A glutamate on a helix of nitrogen regulatory protein P-II 1 sits at the heart of this site, hydrogen-bonded to a run of backbone in the CDR2 loop of a nanobody.

Target: MKKVEAIIKPFKLEDVKEALSEVGVEGMTVVEVKGFGRQKGHTEIYRGSEYTVDFLPKVKIEVVVEDSRSETVVDAIVKAANTGKIGDGKVFVSDVLEAVRIRTGERGSDAVSGS

Starting nanobody: QVQLVESGGGLVQAGDSLRLACAASGITSRIRAMGWFRQAPGKEREYIARIGIRYGFSYYADSVKGRYTISRDNAKNTAYLQMNSLKPEDTANYYCAAARSARPSTLEEDYNYWGQGTQVTVSS

A model of the two together, with the target as the first chain:
Amino acid sequence: MKKVEAIIKPFKLEDVKEALSEVGVEGMTVVEVKGFGRQKGHTEIYRGSEYTVDFLPKVKIEVVVEDSRSETVVDAIVKAANTGKIGDGKVFVSDVLEAVRIRTGERGSDAVSGS
Amino acid sequence: QVQLVESGGGLVQAGDSLRLACAASGITSRIRAMGWFRQAPGKEREYIARIGIRYGFSYYADSVKGRYTISRDNAKNTAYLQMNSLKPEDTANYYCAAARSARPSTLEEDYNYWGQGTQVTVSS
């Protein structure tokens, strides 16, 4: 199993949700985060002094899928989140050793597949 | 209301190519996926392919994988089925279908709207 984590611009959340729906992802977790990187915070001027605002709002989407589906999920997220400008974000893929559906106790792929 | 109209069917020879079109009209904003089914004489309707409207992710039945390509033109509210290397067993009535779900299953009941069909006949 793979966990796909995407850090994206907040206004792209609905676009990514639609793309994930097209590839059969029904469950995802969304986390509001702040990011700092190449798309740095803006500079503000107050009484002649410059101040840097460090972090920008981002959204993290987390999805767990079977190994065979991870590439398709990544492609869907990238296609939907891309503006071509800095700050579009990144997608990370990691191994998941175990998944358990809290409601049913289903384990492994049964906890994440087709549902 | 959504209306689906298929076109592009006809008589062709084995090995030929054919392109079907399905134009959607009416309240098309409800459509999130479009697909194709076919029904050969004396057989049940068979799923062929579907495509998501917004992002174009597609899924094909194994029987046509590699020979058929589904696509769409959102400006025209139209889905296309490009059929290559046609065989006599591809002879069927081809139905366009549309769903309110972005990823309907291969089952007919997951599709909310249906066209009247267009006949494709492949002679040997």
């Amino acid at each position: 199993m793979k966990k796909v984590e995407a850090i994206i611009k907040p206004f792209k959340l609905e676009d990514v949700k639609e793309a994930l729906s097209e590839v059969g992802v029904e469950g995802m977790t969304v986390v509001e985060v702040k990011g700092f990187g190449r798309q740095k915070g803006h500079t503000e001027i107050y009484r002649g002094s410059e101040y840097t605002v460090d972090f920008l709002p981002k959204v993290k989407i987390e999805v767990v899928v079977e190994d065979s589906r991870s590439e398709t999920v990544v492609d869907a997220i990238v296609k939907a989140a891309n503006t071509g400008k800095i700050g579009d974000g990144k997608v990370f893929v990691s191994d998941v050793l175990e998944a358990v559906r809290i409601r049913t106790g289903e384990r492994g792929s049964d906890a994440v597949s087709g549902s | 209301q959504v209306q689906l109209v298929e076109s592009g069917g006809g008589l062709v020879q084995a090995g030929d190519s054919l392109r079907l079109a399905c134009a959607a009209s009416g309240i098309t904003s409800r459509i999130r996926a479009m697909g194709w089914f076919r029904q050969a004489p004396g057989k049940e309707r068979e799923y062929i392919a579907r495509i998501g409207i917004r992002y174009g992710f597609s899924y094909y039945a194994d029987s046509v994988k590699g020979r058929y390509t589904i696509s769409r033109d959102n400006a025209k509210n139209t889905a296309y089925l490009q059929m290559n290397s046609l065989k006599p067993e591809d002879t069927a009535n081809y139905y366009c279908a549309a769903a309110r779900s972005a990823r309907p299953s291969t089952l007919e009941e997951d599709y909310n709207y249906w066209g009247q069909g267009t006949q494709v006949t492949v002679s040997s």

All structures, and every verdict on whether binding rises, falls or holds, are computed rather than measured. Numbering is sequential along each chain, not by an antibody scheme. The glutamate is target E22, and the loop segment runs from binder R54 to F57.

## Mutant 1: A102G

A102G, in CDR3, is predicted to be beneficial and becomes the running best. Alanine rests against target S21 and E22, which glycine only grazes. Binder P104 now settles against target E22, V23 and G24, while binder R54 and R103 give up packing against target E18 and G24, respectively. Removing the methyl may let the loop reseat.

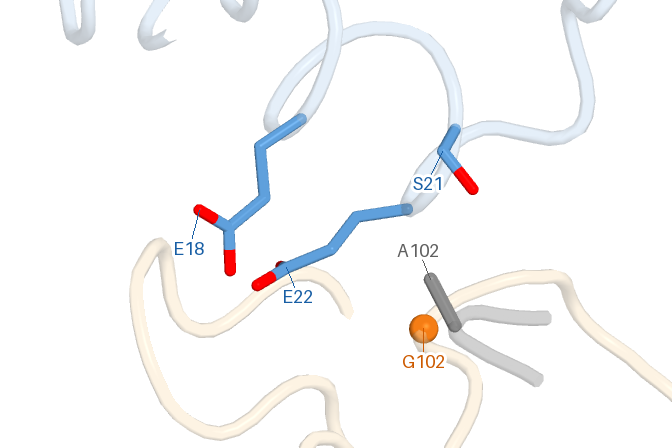
A102G near target E18, S21 and E22, with the old side chain gray, the new one orange and target residues blue. These views use one predicted model apiece and draw its polar contacts as dashes; the text goes by what most predictions agree on, which may be fewer bonds.

## Mutant 2: I53V

The prediction for I53V, in CDR2, is neutral, so isoleucine stays. Both side chains only skim target E22, leaving little contact to lose.

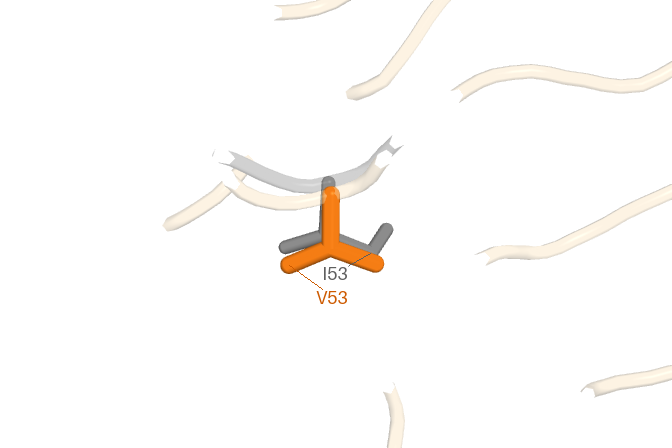
I53V, with no target residue close enough to draw.

## Mutant 3: P104R

P104R, in CDR3, is computed to be beneficial and joins G102 in the running best. Arginine keeps proline's contacts with target V23 and G24, loses that with E22, and adds a backbone-to-backbone hydrogen bond with S21. Proline has no amide hydrogen, so the gain may come from the backbone, despite the like charge of target R69 nearby.

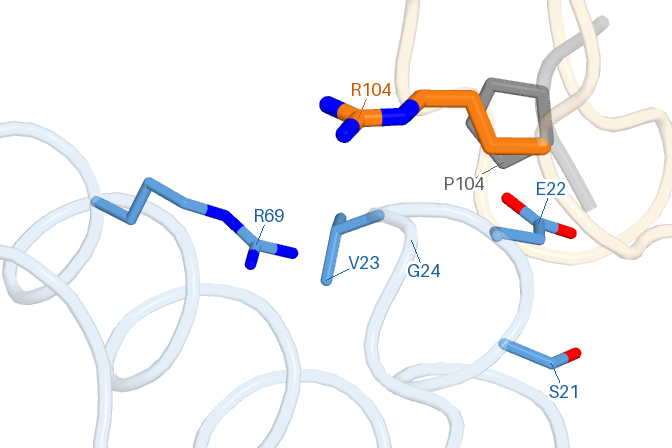
P104R with target S21, V23, G24 and R69.

## Mutant 4: Y55F

Y55F, in CDR2, is predicted to be neutral and is not kept. Removing the hydroxyl costs a hydrogen bond to the backbone of target D15, and packing against K79 also goes. The ring still covers target E18, A19, E22 and A80, suggesting that it matters more than the hydroxyl.

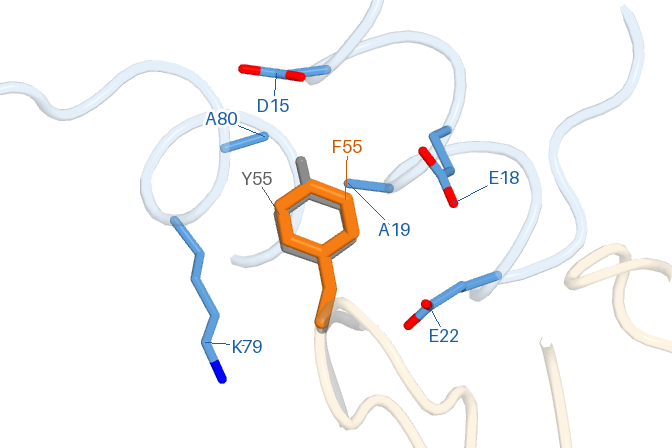
Y55F among target D15, E18, A19, E22, K79 and A80.

## Mutant 5: Y55I

A strongly deleterious effect is predicted for Y55I. Isoleucine reaches target A76 but loses tyrosine's contacts with D15, E18 and A80. Binder F57 also comes away from target D75, A76 and K79. A short, branched side chain seems unable to replace the ring or support its neighbor.

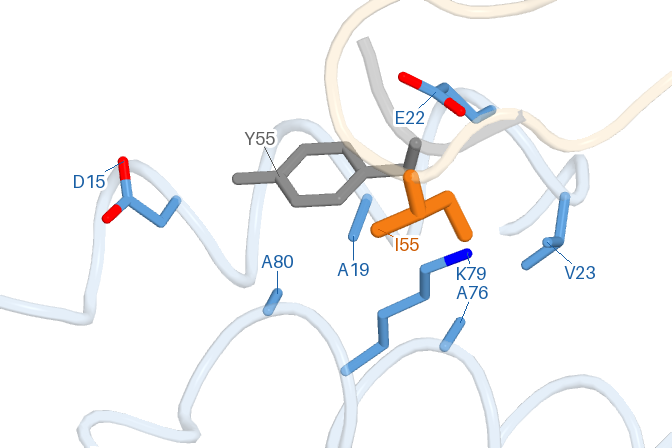
Y55I with target D15, A19, E22, A76, K79 and A80.

## Mutant 6: R103K

In CDR3, R103K is modelled as neutral, and arginine remains. Both long, positive side chains lie against target E26.

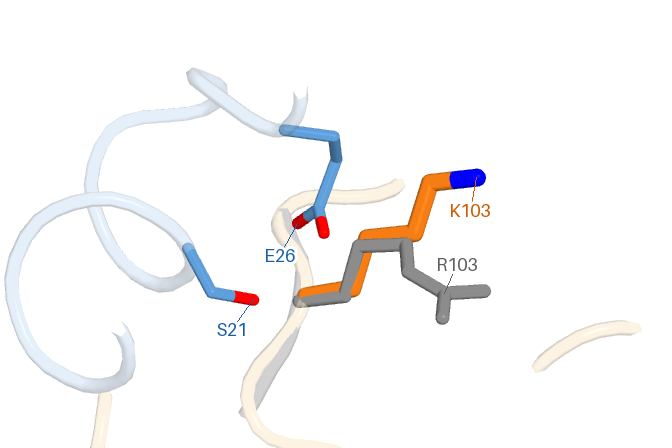
R103K beside target S21 and E26.

## Mutant 7: G102S

G102S is predicted to be beneficial, so the running best now carries S102 and R104. Where glycine hardly meets the target, serine donates a hydrogen bond to E18. Binder R54 trades its salt bridge with that glutamate for packing. A compact side chain able to reach E18 may account for the gain.

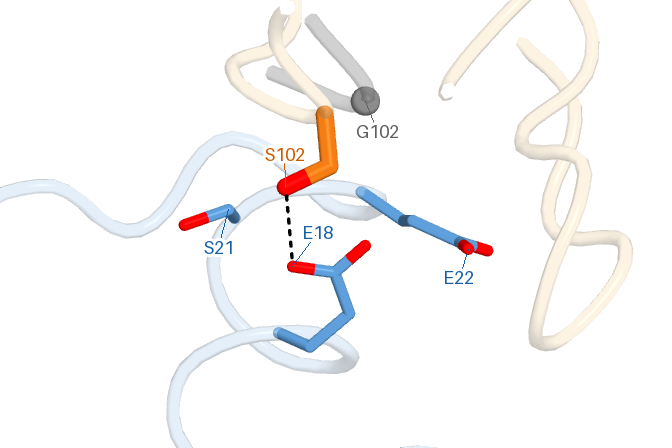
G102S with target E18, S21 and E22.

## Mutant 8: Y55R

Y55R comes out deleterious in the prediction. Arginine forms salt bridges with target D15, E18 and E22, but loses the ring's packing against K79 and A80. Binder R54 and G56 also lose their backbone hydrogen bonds to target E22. Matching the charge of this acidic patch apparently does not repay those losses.

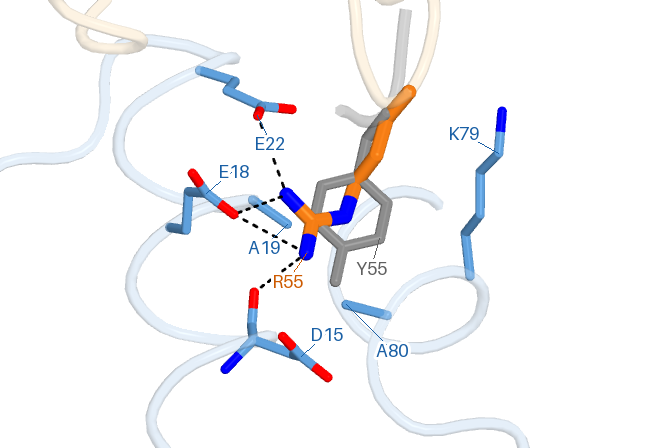
Y55R among target D15, E18, E22, K79 and A80.

## Mutant 9: F57K

F57K, in CDR2, is expected to be strongly deleterious. Phenylalanine spans two target helices, touching E22 and V23 on one and D75, A76 and K79 on the other. Lysine keeps only the first pair. The pose shifts, and binder Y55 loses target D15 and E18. A flexible, charged chain is probably a poor substitute for a broad nonpolar face.

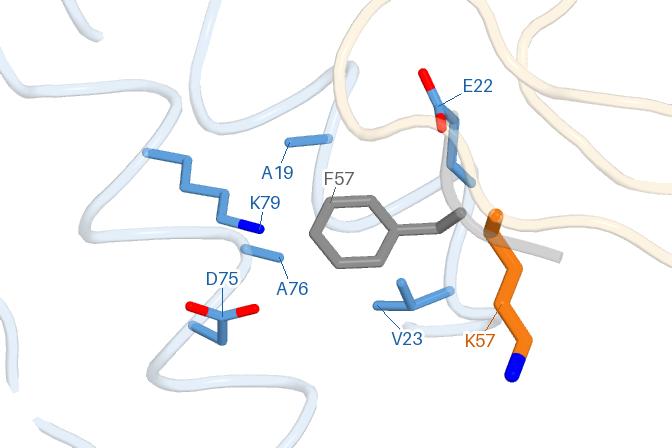
F57K with target E22, V23, D75, A76 and K79.

## Mutant 10: S102N

The computed effect of S102N is deleterious. Asparagine replaces serine's hydrogen bond with bonds to target S21 and the backbone of E18, and leans on E22, while binder Y55 loses packing against target D15. These contacts do not clearly explain the decline.

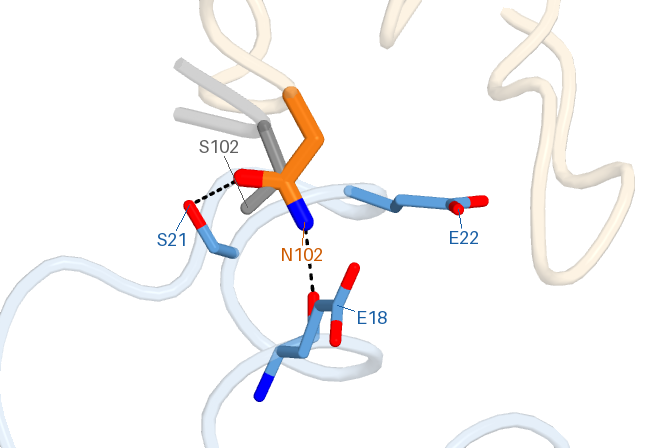
S102N beside target E18, S21 and E22.

## Mutant 11: F57S

F57S is predicted to be deleterious. Serine adds a hydrogen bond to target E22 but cannot reach V23, D75, A76 or K79, and binder S102 loses its bond to target E18. The new polar contact seems worth less than the ring's coverage.

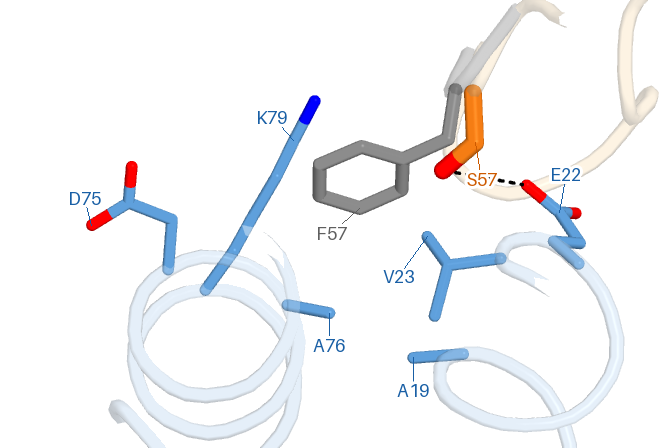
F57S among target E22, V23, D75, A76 and K79.

## Mutant 12: Y55F

Repeated with S102 in place, Y55F is again neutral in the model, and tyrosine stays. The hydrogen bond to target D15 and the packing against K79 disappear as before, while the ring holds its other contacts.

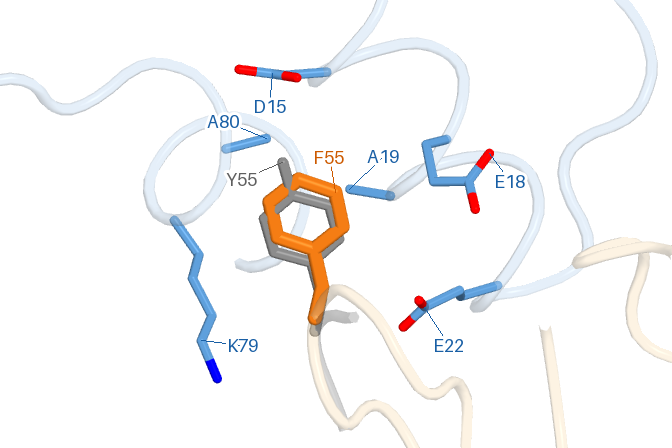
Y55F with target D15, E18, A19, E22, K79 and A80.

## Mutant 13: R103S

A neutral outcome is predicted for R103S, which is not adopted. Serine hydrogen-bonds to target E26 where arginine lies against it, so positive charge appears optional here. Binder S102 loses its bond to target E18, while binder R54 gains a salt bridge to that residue.

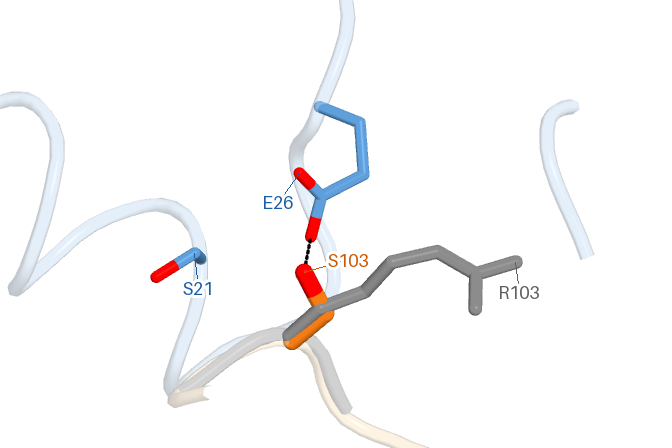
R103S near target S21 and E26.

## Mutant 14: S102R

S102R is computed to be strongly deleterious. Arginine replaces serine's hydrogen bond with a salt bridge and packing at target E18, plus a backbone bond to S21. Binder Y55 loses packing against target D15, as it does with N102. The contacts alone do not explain so large a drop, though bulk may strain the fit.

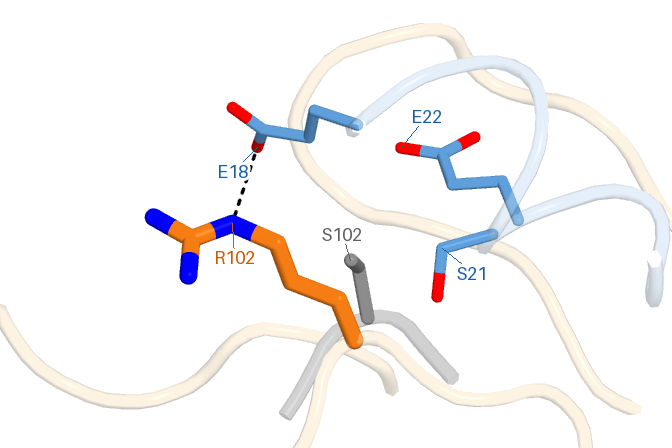
S102R with target E18, S21 and E22.

## Mutant 15: I53L

I53L is predicted to be neutral, leaving the running best unchanged. Like isoleucine and valine, leucine merely brushes target E22.

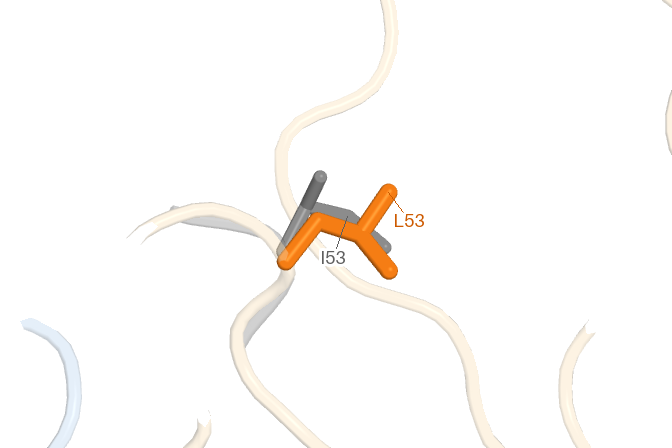
I53L, with no target residue near enough to show.

## Mutant 16: R103L

For R103L the prediction is neutral, and arginine is retained. Leucine keeps the contact with target E26, adds one with G24 and makes a backbone hydrogen bond to S21. Extra contacts need not mean stronger predicted binding.

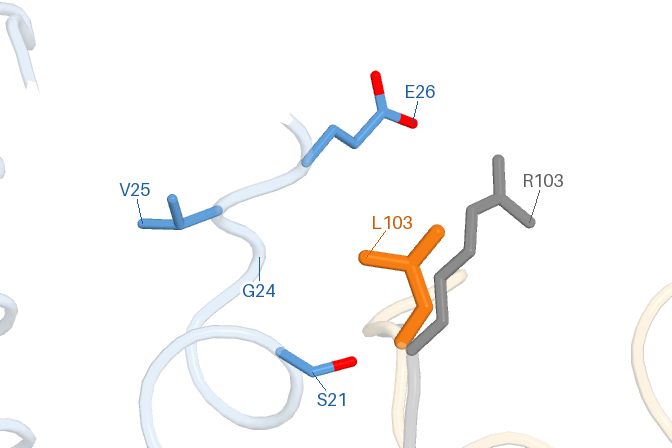
R103L with target S21, G24, V25 and E26.

## Mutant 17: F57P

F57P is predicted to be strongly deleterious. No reliable bound structure emerges, so there are no new contacts to read. Proline lacks both the aromatic ring and the amide hydrogen that can bond to target E22, and either loss could contribute.

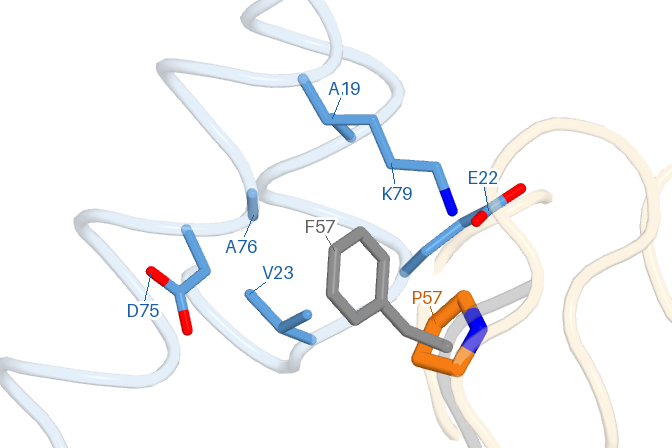
F57P with target E22, V23, D75, A76 and K79.

## Mutant 18: S102P

S102P is modelled as neutral, so serine stays. Proline nestles against target E18 and S21 without serine's hydrogen bond, suggesting that compact packing can stand in for it.

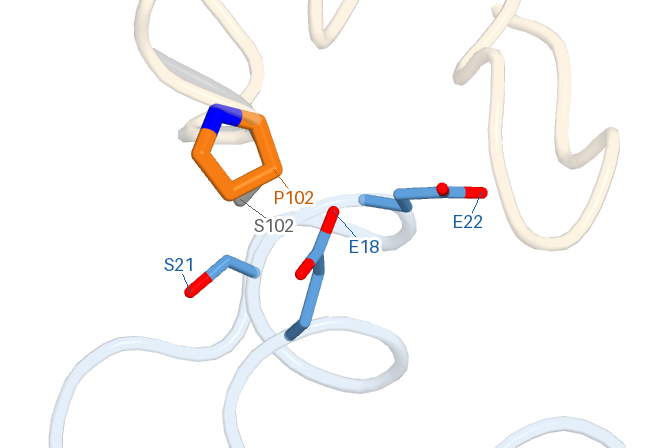
S102P beside target E18, S21 and E22.

## What the predictions favor

The overall best design carries A102S, reached through glycine, and P104R. It is predicted to be far better than the start, with a confidently modelled interface.

Final nanobody: QVQLVESGGGLVQAGDSLRLACAASGITSRIRAMGWFRQAPGKEREYIARIGIRYGFSYYADSVKGRYTISRDNAKNTAYLQMNSLKPEDTANYYCAAARSSRRSTLEEDYNYWGQGTQVTVSS

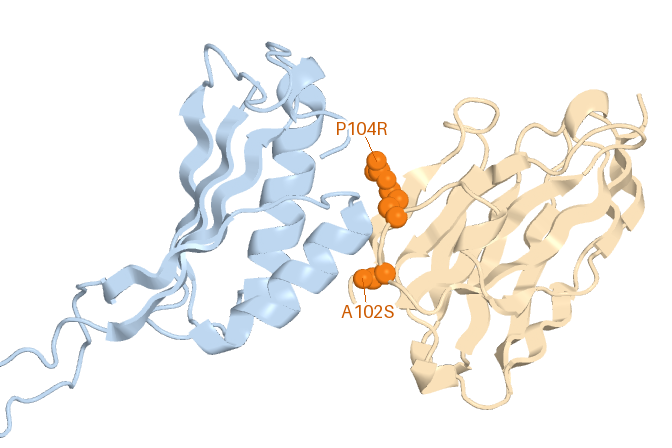
The final complex, with the target pale blue, the binder pale orange and side chains that differ from the start as orange spheres.

The predictions favor a binder whose CDR2 backbone, from R54 to F57, grips target E22, with aromatic rings at 55 and 57 bridging the two target helices. Tyrosine and phenylalanine serve about equally at 55, and phenylalanine is the best residue tried at 57. Binder R32, in CDR1, and R54 form salt bridges with target E18 and D15, respectively, though neither is tested by substitution.

In CDR3, position 102 does best with a compact residue that reaches target E18, either serine or proline. Arginine is preferred to proline at 104, possibly for its backbone bond to target S21. Position 103 tolerates charged, polar and nonpolar side chains, and 53 in CDR2 accepts each aliphatic residue tried.

The changes to avoid are nonaromatic residues at 55 or 57 and asparagine or arginine at 102, even when they offer new hydrogen bonds or salt bridges to this acidic surface.